User: What is the starting design, and how does it sit on its target?

Reply: It is an 83-residue minibinder against a bacterial tetracyclin repressor-like C-terminal domain-containing protein.

Target: MGIDRWFDAMVQHQIGRQACGGCPIGSLAGQVAERDPDARAAIAVGLDRWEAHLRDGLAGMRTHGKLRKDADPAALATATMASIQGGLLLTQIRRDPHQLRIALNAARNNLRLAAA

Starting binder: PTPEQKQFHKDLPEAIDFAVEVLAPGAKQEEGDFIVLPELSVKDGKVLITVSLVDPNSKENGILKEKTFKTVKDAKAFIKANQ

The binder's first helix lays Leu12, Ile16 and Val20 along the target helix bearing Ala39, Ile43 and Gly46. Its strands and loops cover a second target helix, from Arg5 to Arg17. All structures and outcomes here are computed, not measured.

User: Is binding lower or higher after Glu60Asp?

Reply: Neither; it is predicted to be essentially the same. This binder loop residue only grazes the target's Gln12 and Ile15 before and after, so shortening the acid has little to disturb. The starting design stays the reference.

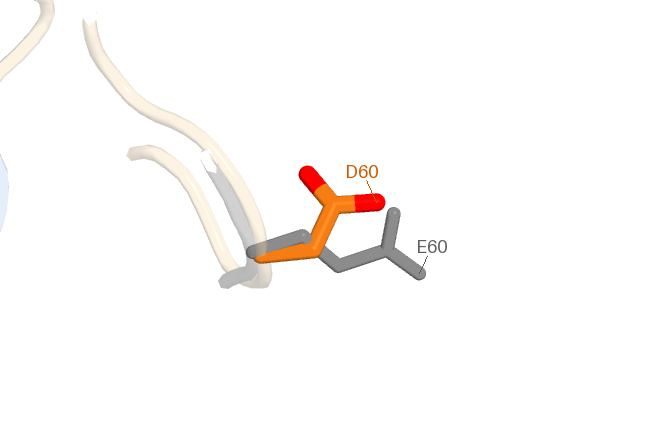
Glu60Asp, with no target residue near enough to draw; close-ups show old side chains in gray, new ones in orange and target residues in blue. Dashes in these pictures mark polar contacts in a single prediction; the discussion ignores those that don't recur across predictions.

User: How does Pro25Tyr compare with the reference in affinity?

Reply: It is predicted to outperform the reference. Pro25, in the binder's first helix, rests against the target's His53 and Leu54, whereas the tyrosine finds no lasting contact. The gains lie nearby: binder Ala27 makes a backbone hydrogen bond with target Ile3 and packs against Trp6, and binder Glu31 forms a backbone hydrogen bond to target Arg5. Removing proline's rigid ring may let this stretch settle differently. This design becomes the reference.

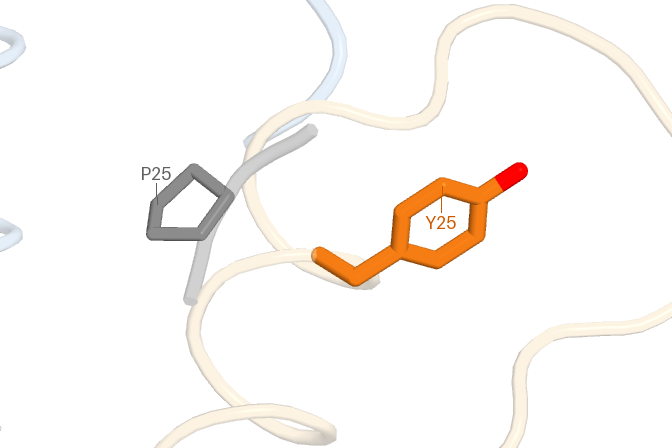
Pro25Tyr, with the old binder laid onto the new pose and no target residue near enough to draw.

User: True or false: Asp17Asn would boost affinity.

Reply: False; predicted affinity stays level. In the binder's first helix, the salt bridge from Asp17 to target Arg49 becomes a hydrogen bond. A neutral polar partner seems sufficient here, but the edit is not kept.

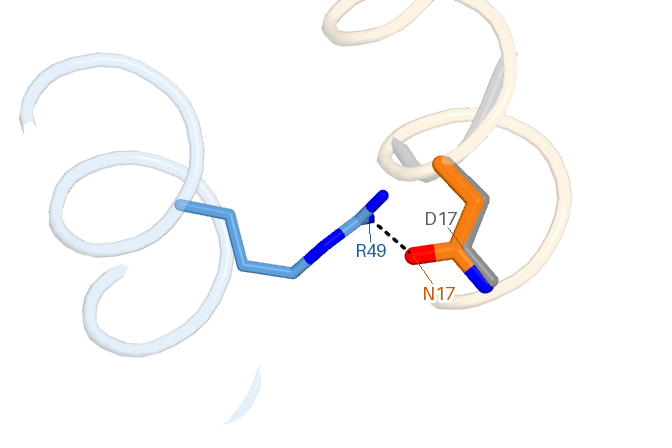
Asp17Asn beside target Arg49.

User: Would Glu66Asp hurt the binder's grip?

Reply: No, binding is expected to hold steady. The shorter acid on the binder's third strand still forms a salt bridge with target Arg17. Binder Ser52 gains a hydrogen bond to that arginine and binder Leu23 meets target Ile25, without evident benefit. The reference stands.

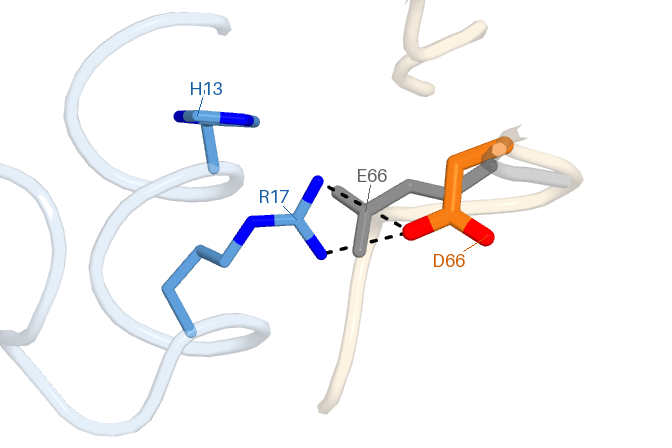
Glu66Asp with target His13 and Arg17.

User: Does Ile35Val make binding lower or higher?

Reply: Neither, according to the prediction. Ile35, on the binder's first strand, touches the target's Arg5, Trp6 and Ala9; the smaller valine reaches only Ala9. Binder Gln29 also loses its backbone hydrogen bond to target Arg5. Those contacts appear dispensable here, and the reference is unchanged.

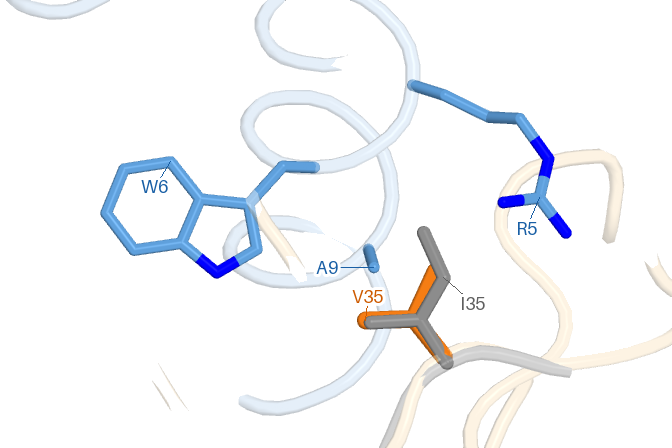
Ile35Val with target Arg5, Trp6 and Ala9.

User: How does a design with Glu31Ser, Glu60Gly and Asn82Gln compare?

Reply: Its modelled affinity closely matches the reference, which stays. Binder loop position 31 bonds to target Arg5 through its backbone, which serine does as readily as glutamate. Position 60 remains on the fringe of the interface, and position 82, in the binder's second helix, makes no consistent contact either way.

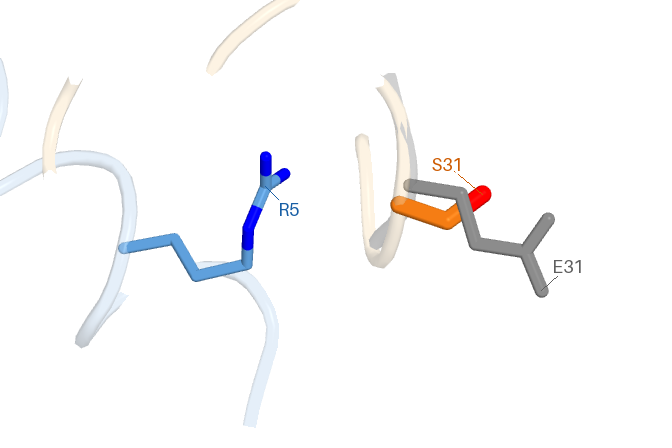
Glu31Ser beside target Arg5.

User: True or false: Leu37Ile would raise affinity.

Reply: False; computed affinity stays level. Leu37, on the binder's first strand, lies against the target's Ala9, Met10 and His13. Isoleucine, branching closer to the backbone, keeps only His13, apparently at no cost. The reference keeps its leucine.

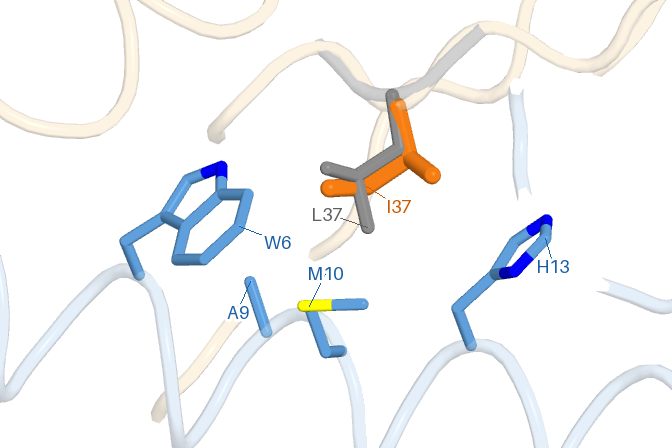
Leu37Ile with target Trp6, Ala9, Met10 and His13.

User: Would Leu12Asn, Val42Phe and Asp55Glu together hurt the grip?

Reply: Yes, they are predicted to weaken binding greatly, and none is kept. Binder Leu12 packs against target Ala39, while the polar asparagine only brushes Ala39 and Leu28. On the binder's first strand, Phe42 keeps valine's backbone hydrogen bond to target Gln31 and its contact with Val32, and adds packing against Gln31. Loop position 55 stays marginal.

Elsewhere, binder Phe8 gains packing against target Val32 and Ala39, but binder His9 and Ser58 lose theirs against target Asp36 and Gln12, respectively. Lost nonpolar contact at 12 or crowding at 42 could be responsible, though neither edit is isolated.

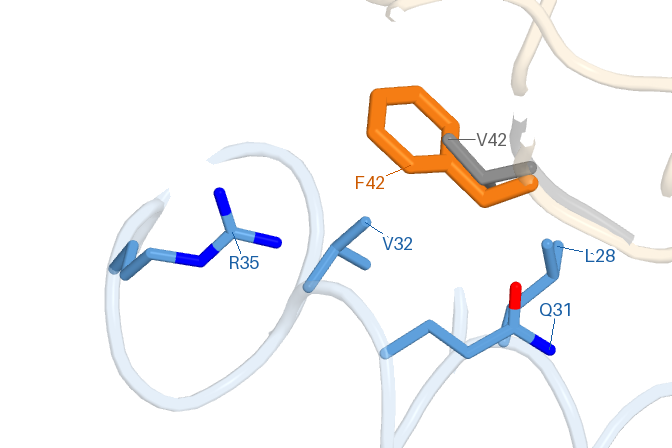
Val42Phe with target Leu28, Gln31, Val32 and Arg35.

User: Is binding lower or higher with Glu31Val, Glu60Lys and Glu66Arg?

Reply: Neither; the prediction is about the same, and the reference stands. Binder Val31 loses the backbone hydrogen bond to target Arg5, and Lys60 remains peripheral. Arg66 trades the salt bridge with target Arg17 for packing against it, bringing like charges close.

New contacts may compensate: binder Ile16 and Leu23 reach target Leu28 and Ile25, respectively, and binder Gly62 gains a backbone hydrogen bond to target Gln12. In this combination, the salt bridge from 66 seems unnecessary.

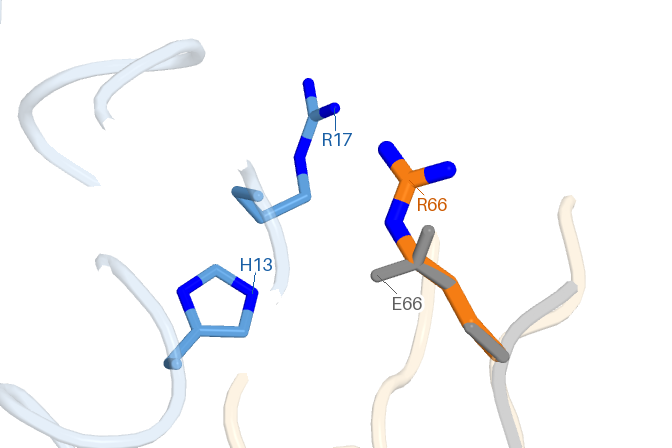
Glu66Arg with target His13 and Arg17.

User: How does Ile63Leu measure up against the reference?

Reply: It is predicted to match it closely, and is not adopted. Ile63, in a binder loop, covers the target's His13, Gly16 and Arg17, while leucine touches only Gly16. Neighbors may make up the difference: the binder's Ser52 and Glu66 gain contacts with target His13, and its Gly62 backbone bonds to target Gln12.

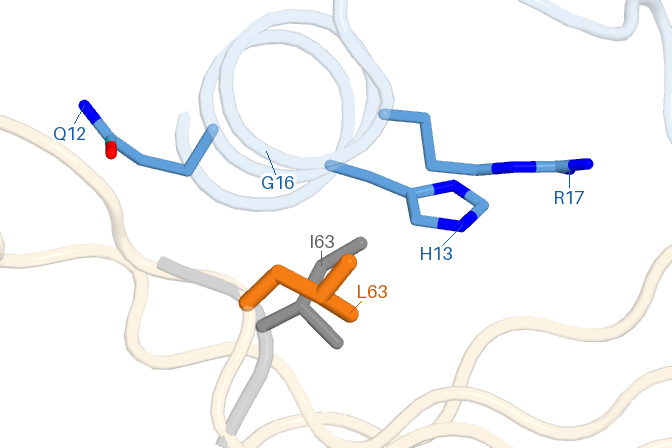
Ile63Leu with target Gln12, His13, Gly16 and Arg17.

User: True or false: Glu31Ser alone would boost affinity.

Reply: False; expected affinity stays level, and the reference is unchanged. The binder's backbone hydrogen bond to target Arg5 survives again. With valine also tolerated in combination, this side chain seems to matter little.

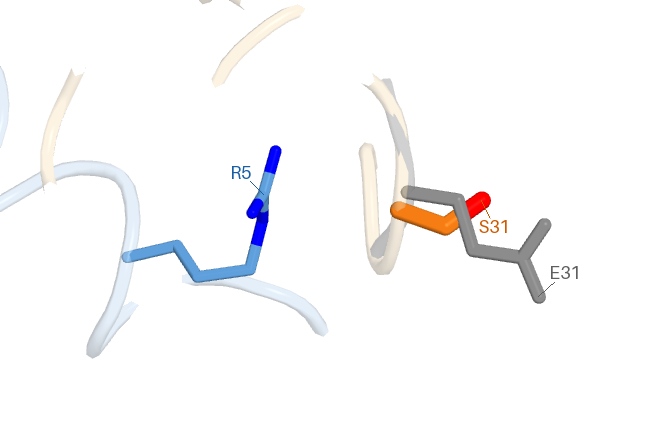
Glu31Ser on its own, beside target Arg5.

User: Would Gln29Glu, Gly32Trp and Val54Thr hurt the grip?

Reply: Yes, predicted binding weakens, so the reference stays. In the binder's loop, Glu29 loses glutamine's backbone hydrogen bond to target Arg5. Trp32 keeps its own, but neighboring Glu31 does not. On the second strand, Thr54 touches the target's Ala9, Gln12 and His13 just as valine does. Packing against target Trp6 shifts from binder Ile35 to Leu37.

Replacing a flexible glycine may strain the loop, or threonine's hydroxyl may suit a packed site poorly. This design cannot separate the three edits.

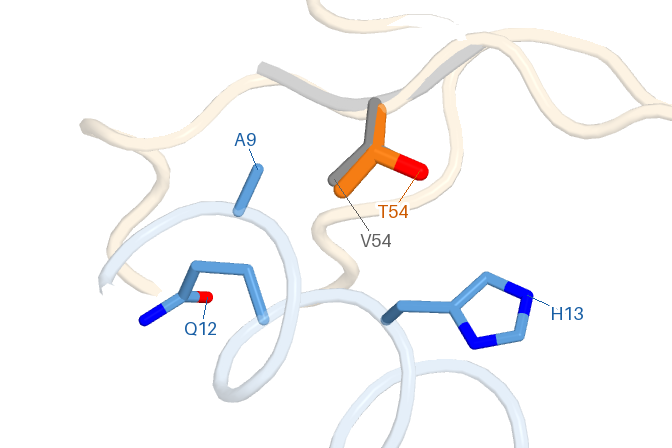
Val54Thr with target Ala9, Gln12 and His13.

User: Is binding lower or higher after Leu37Ala?

Reply: Neither; modelled binding is essentially the same. Like isoleucine, alanine at this binder position keeps target His13 and gives up Ala9 and Met10. Both results suggest that leucine's extra reach contributes little. The edit is not carried forward.

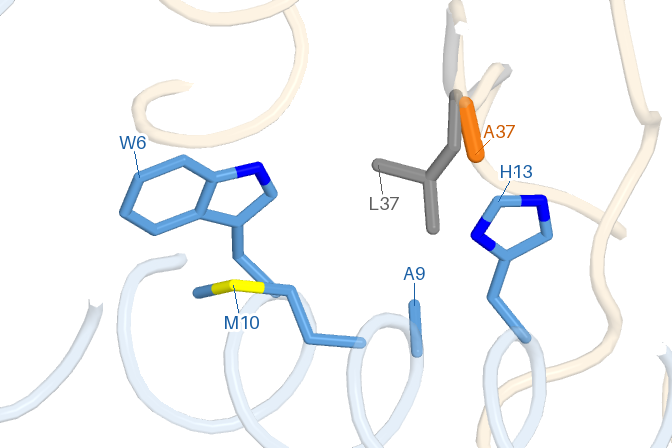
Leu37Ala with target Trp6, Ala9, Met10 and His13.

User: How does a design with Phe8Ser, Glu30Lys and Glu60Asp compare?

Reply: It falls short of the reference in predicted affinity and is set aside. Phe8, in the binder's first helix, lightly touches the target's Val32, Asp36 and Ala39, and serine loses even that. Binder position 30 skims target Gly2 and Arg5 with either charge, and position 60 stays marginal. Such faint contacts do not readily explain the drop.

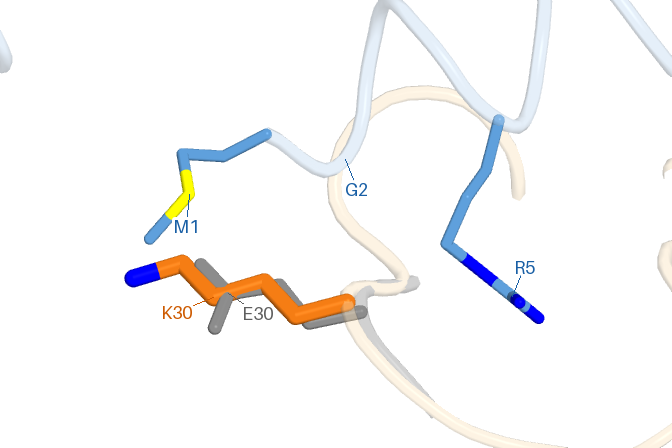
Glu30Lys, one of three edits, with target Met1, Gly2 and Arg5.

User: True or false: Glu30Lys by itself would raise affinity.

Reply: False; predicted affinity stays level, and the reference stands. The binder's lysine, like its glutamate, hardly reaches target Gly2 and Arg5. Since Glu60Asp is also neutral in the starting design, suspicion for the previous drop falls on Phe8Ser, although it is never tried alone. The ring might support the binder's own fold or shield the edge of the interface.

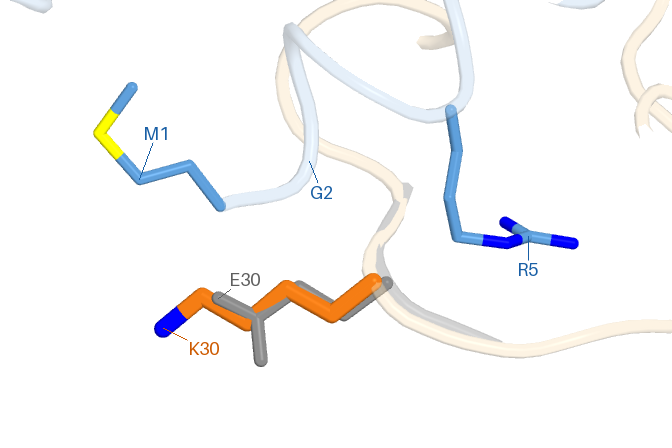
Glu30Lys alone, with target Met1, Gly2 and Arg5.

User: Would Leu23Gln, Gly26Ala and Ala77Glu hurt the grip?

Reply: No, they are predicted to improve it, and this design becomes the reference. Leu23, in the binder's first helix, packs against the target's Trp6, Pro24 and Trp50. Glutamine stays against Trp50 and hydrogen-bonds to Trp6. Ala26 touches the target as faintly as glycine does, but may steady the helix. Position 77, in the second helix, has no stable target contact before or after.

Binder Glu21 gains a salt bridge with target Arg49, binder Glu30 bonds to the backbone of target Met1, and binder Ala27 switches its backbone partner from target Ile3 to Gly2. Binder Ala19 loses target Ile25, and binder Gln29 loses its bond to target Arg5. The credit belongs to the three edits jointly.

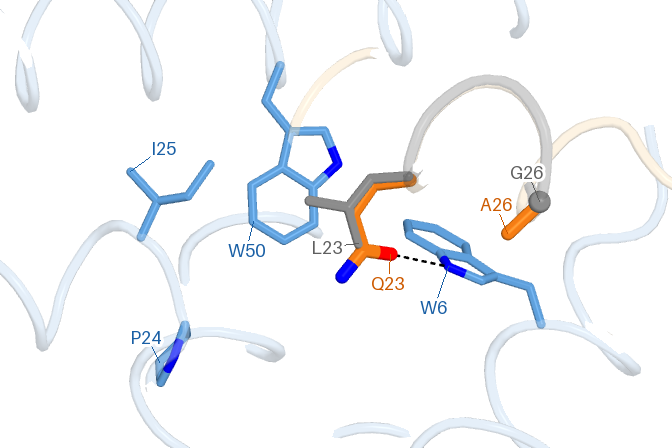
Leu23Gln and Gly26Ala with target Trp6, Pro24, Ile25 and Trp50.

User: Which design is best overall?

Reply: This last one, which carries Leu23Gln, Pro25Tyr, Gly26Ala and Ala77Glu. It is predicted to bind far better than the start, with a confidently modelled interface.

Final binder: PTPEQKQFHKDLPEAIDFAVEVQAYAAKQEEGDFIVLPELSVKDGKVLITVSLVDPNSKENGILKEKTFKTVKDAKEFIKANQ

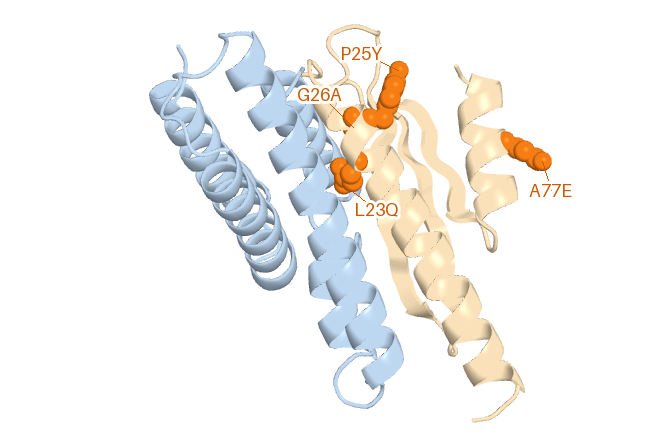
The final complex, with the target pale blue, the binder pale orange and side chains that differ from the start as orange spheres.

User: What does this target want from a binder?

Reply: The predictions favor a helix with nonpolar side chains at binder positions 12, 16 and 20, lying along the target from Ala39 to Trp50. Polar partners flank them: binder His9 for target Asp36, and binder Asp17 and Glu21 for target Arg49, with asparagine tolerated at 17. Both improvements involve the end of this helix, which does best with Gln23 against the target's two tryptophans, tyrosine replacing proline at 25, and alanine at 26.

Across the target's Ala9 and His13, the best design uses nonpolar binder residues at 35, 37, 54 and 63, with room for smaller ones at 35 and 37. Its acids at 39 and 66 pair with target Arg17, though 66 appears flexible, as do 30, 31 and 60.

The predictions favor keeping the binder's Phe8, Leu12, Gly32, Val42 and Val54. Stripping the ring from 8, making 12 or 54 polar, and adding bulk at 32 or 42 are the edits to avoid, bearing in mind that each is implicated only in combination with others.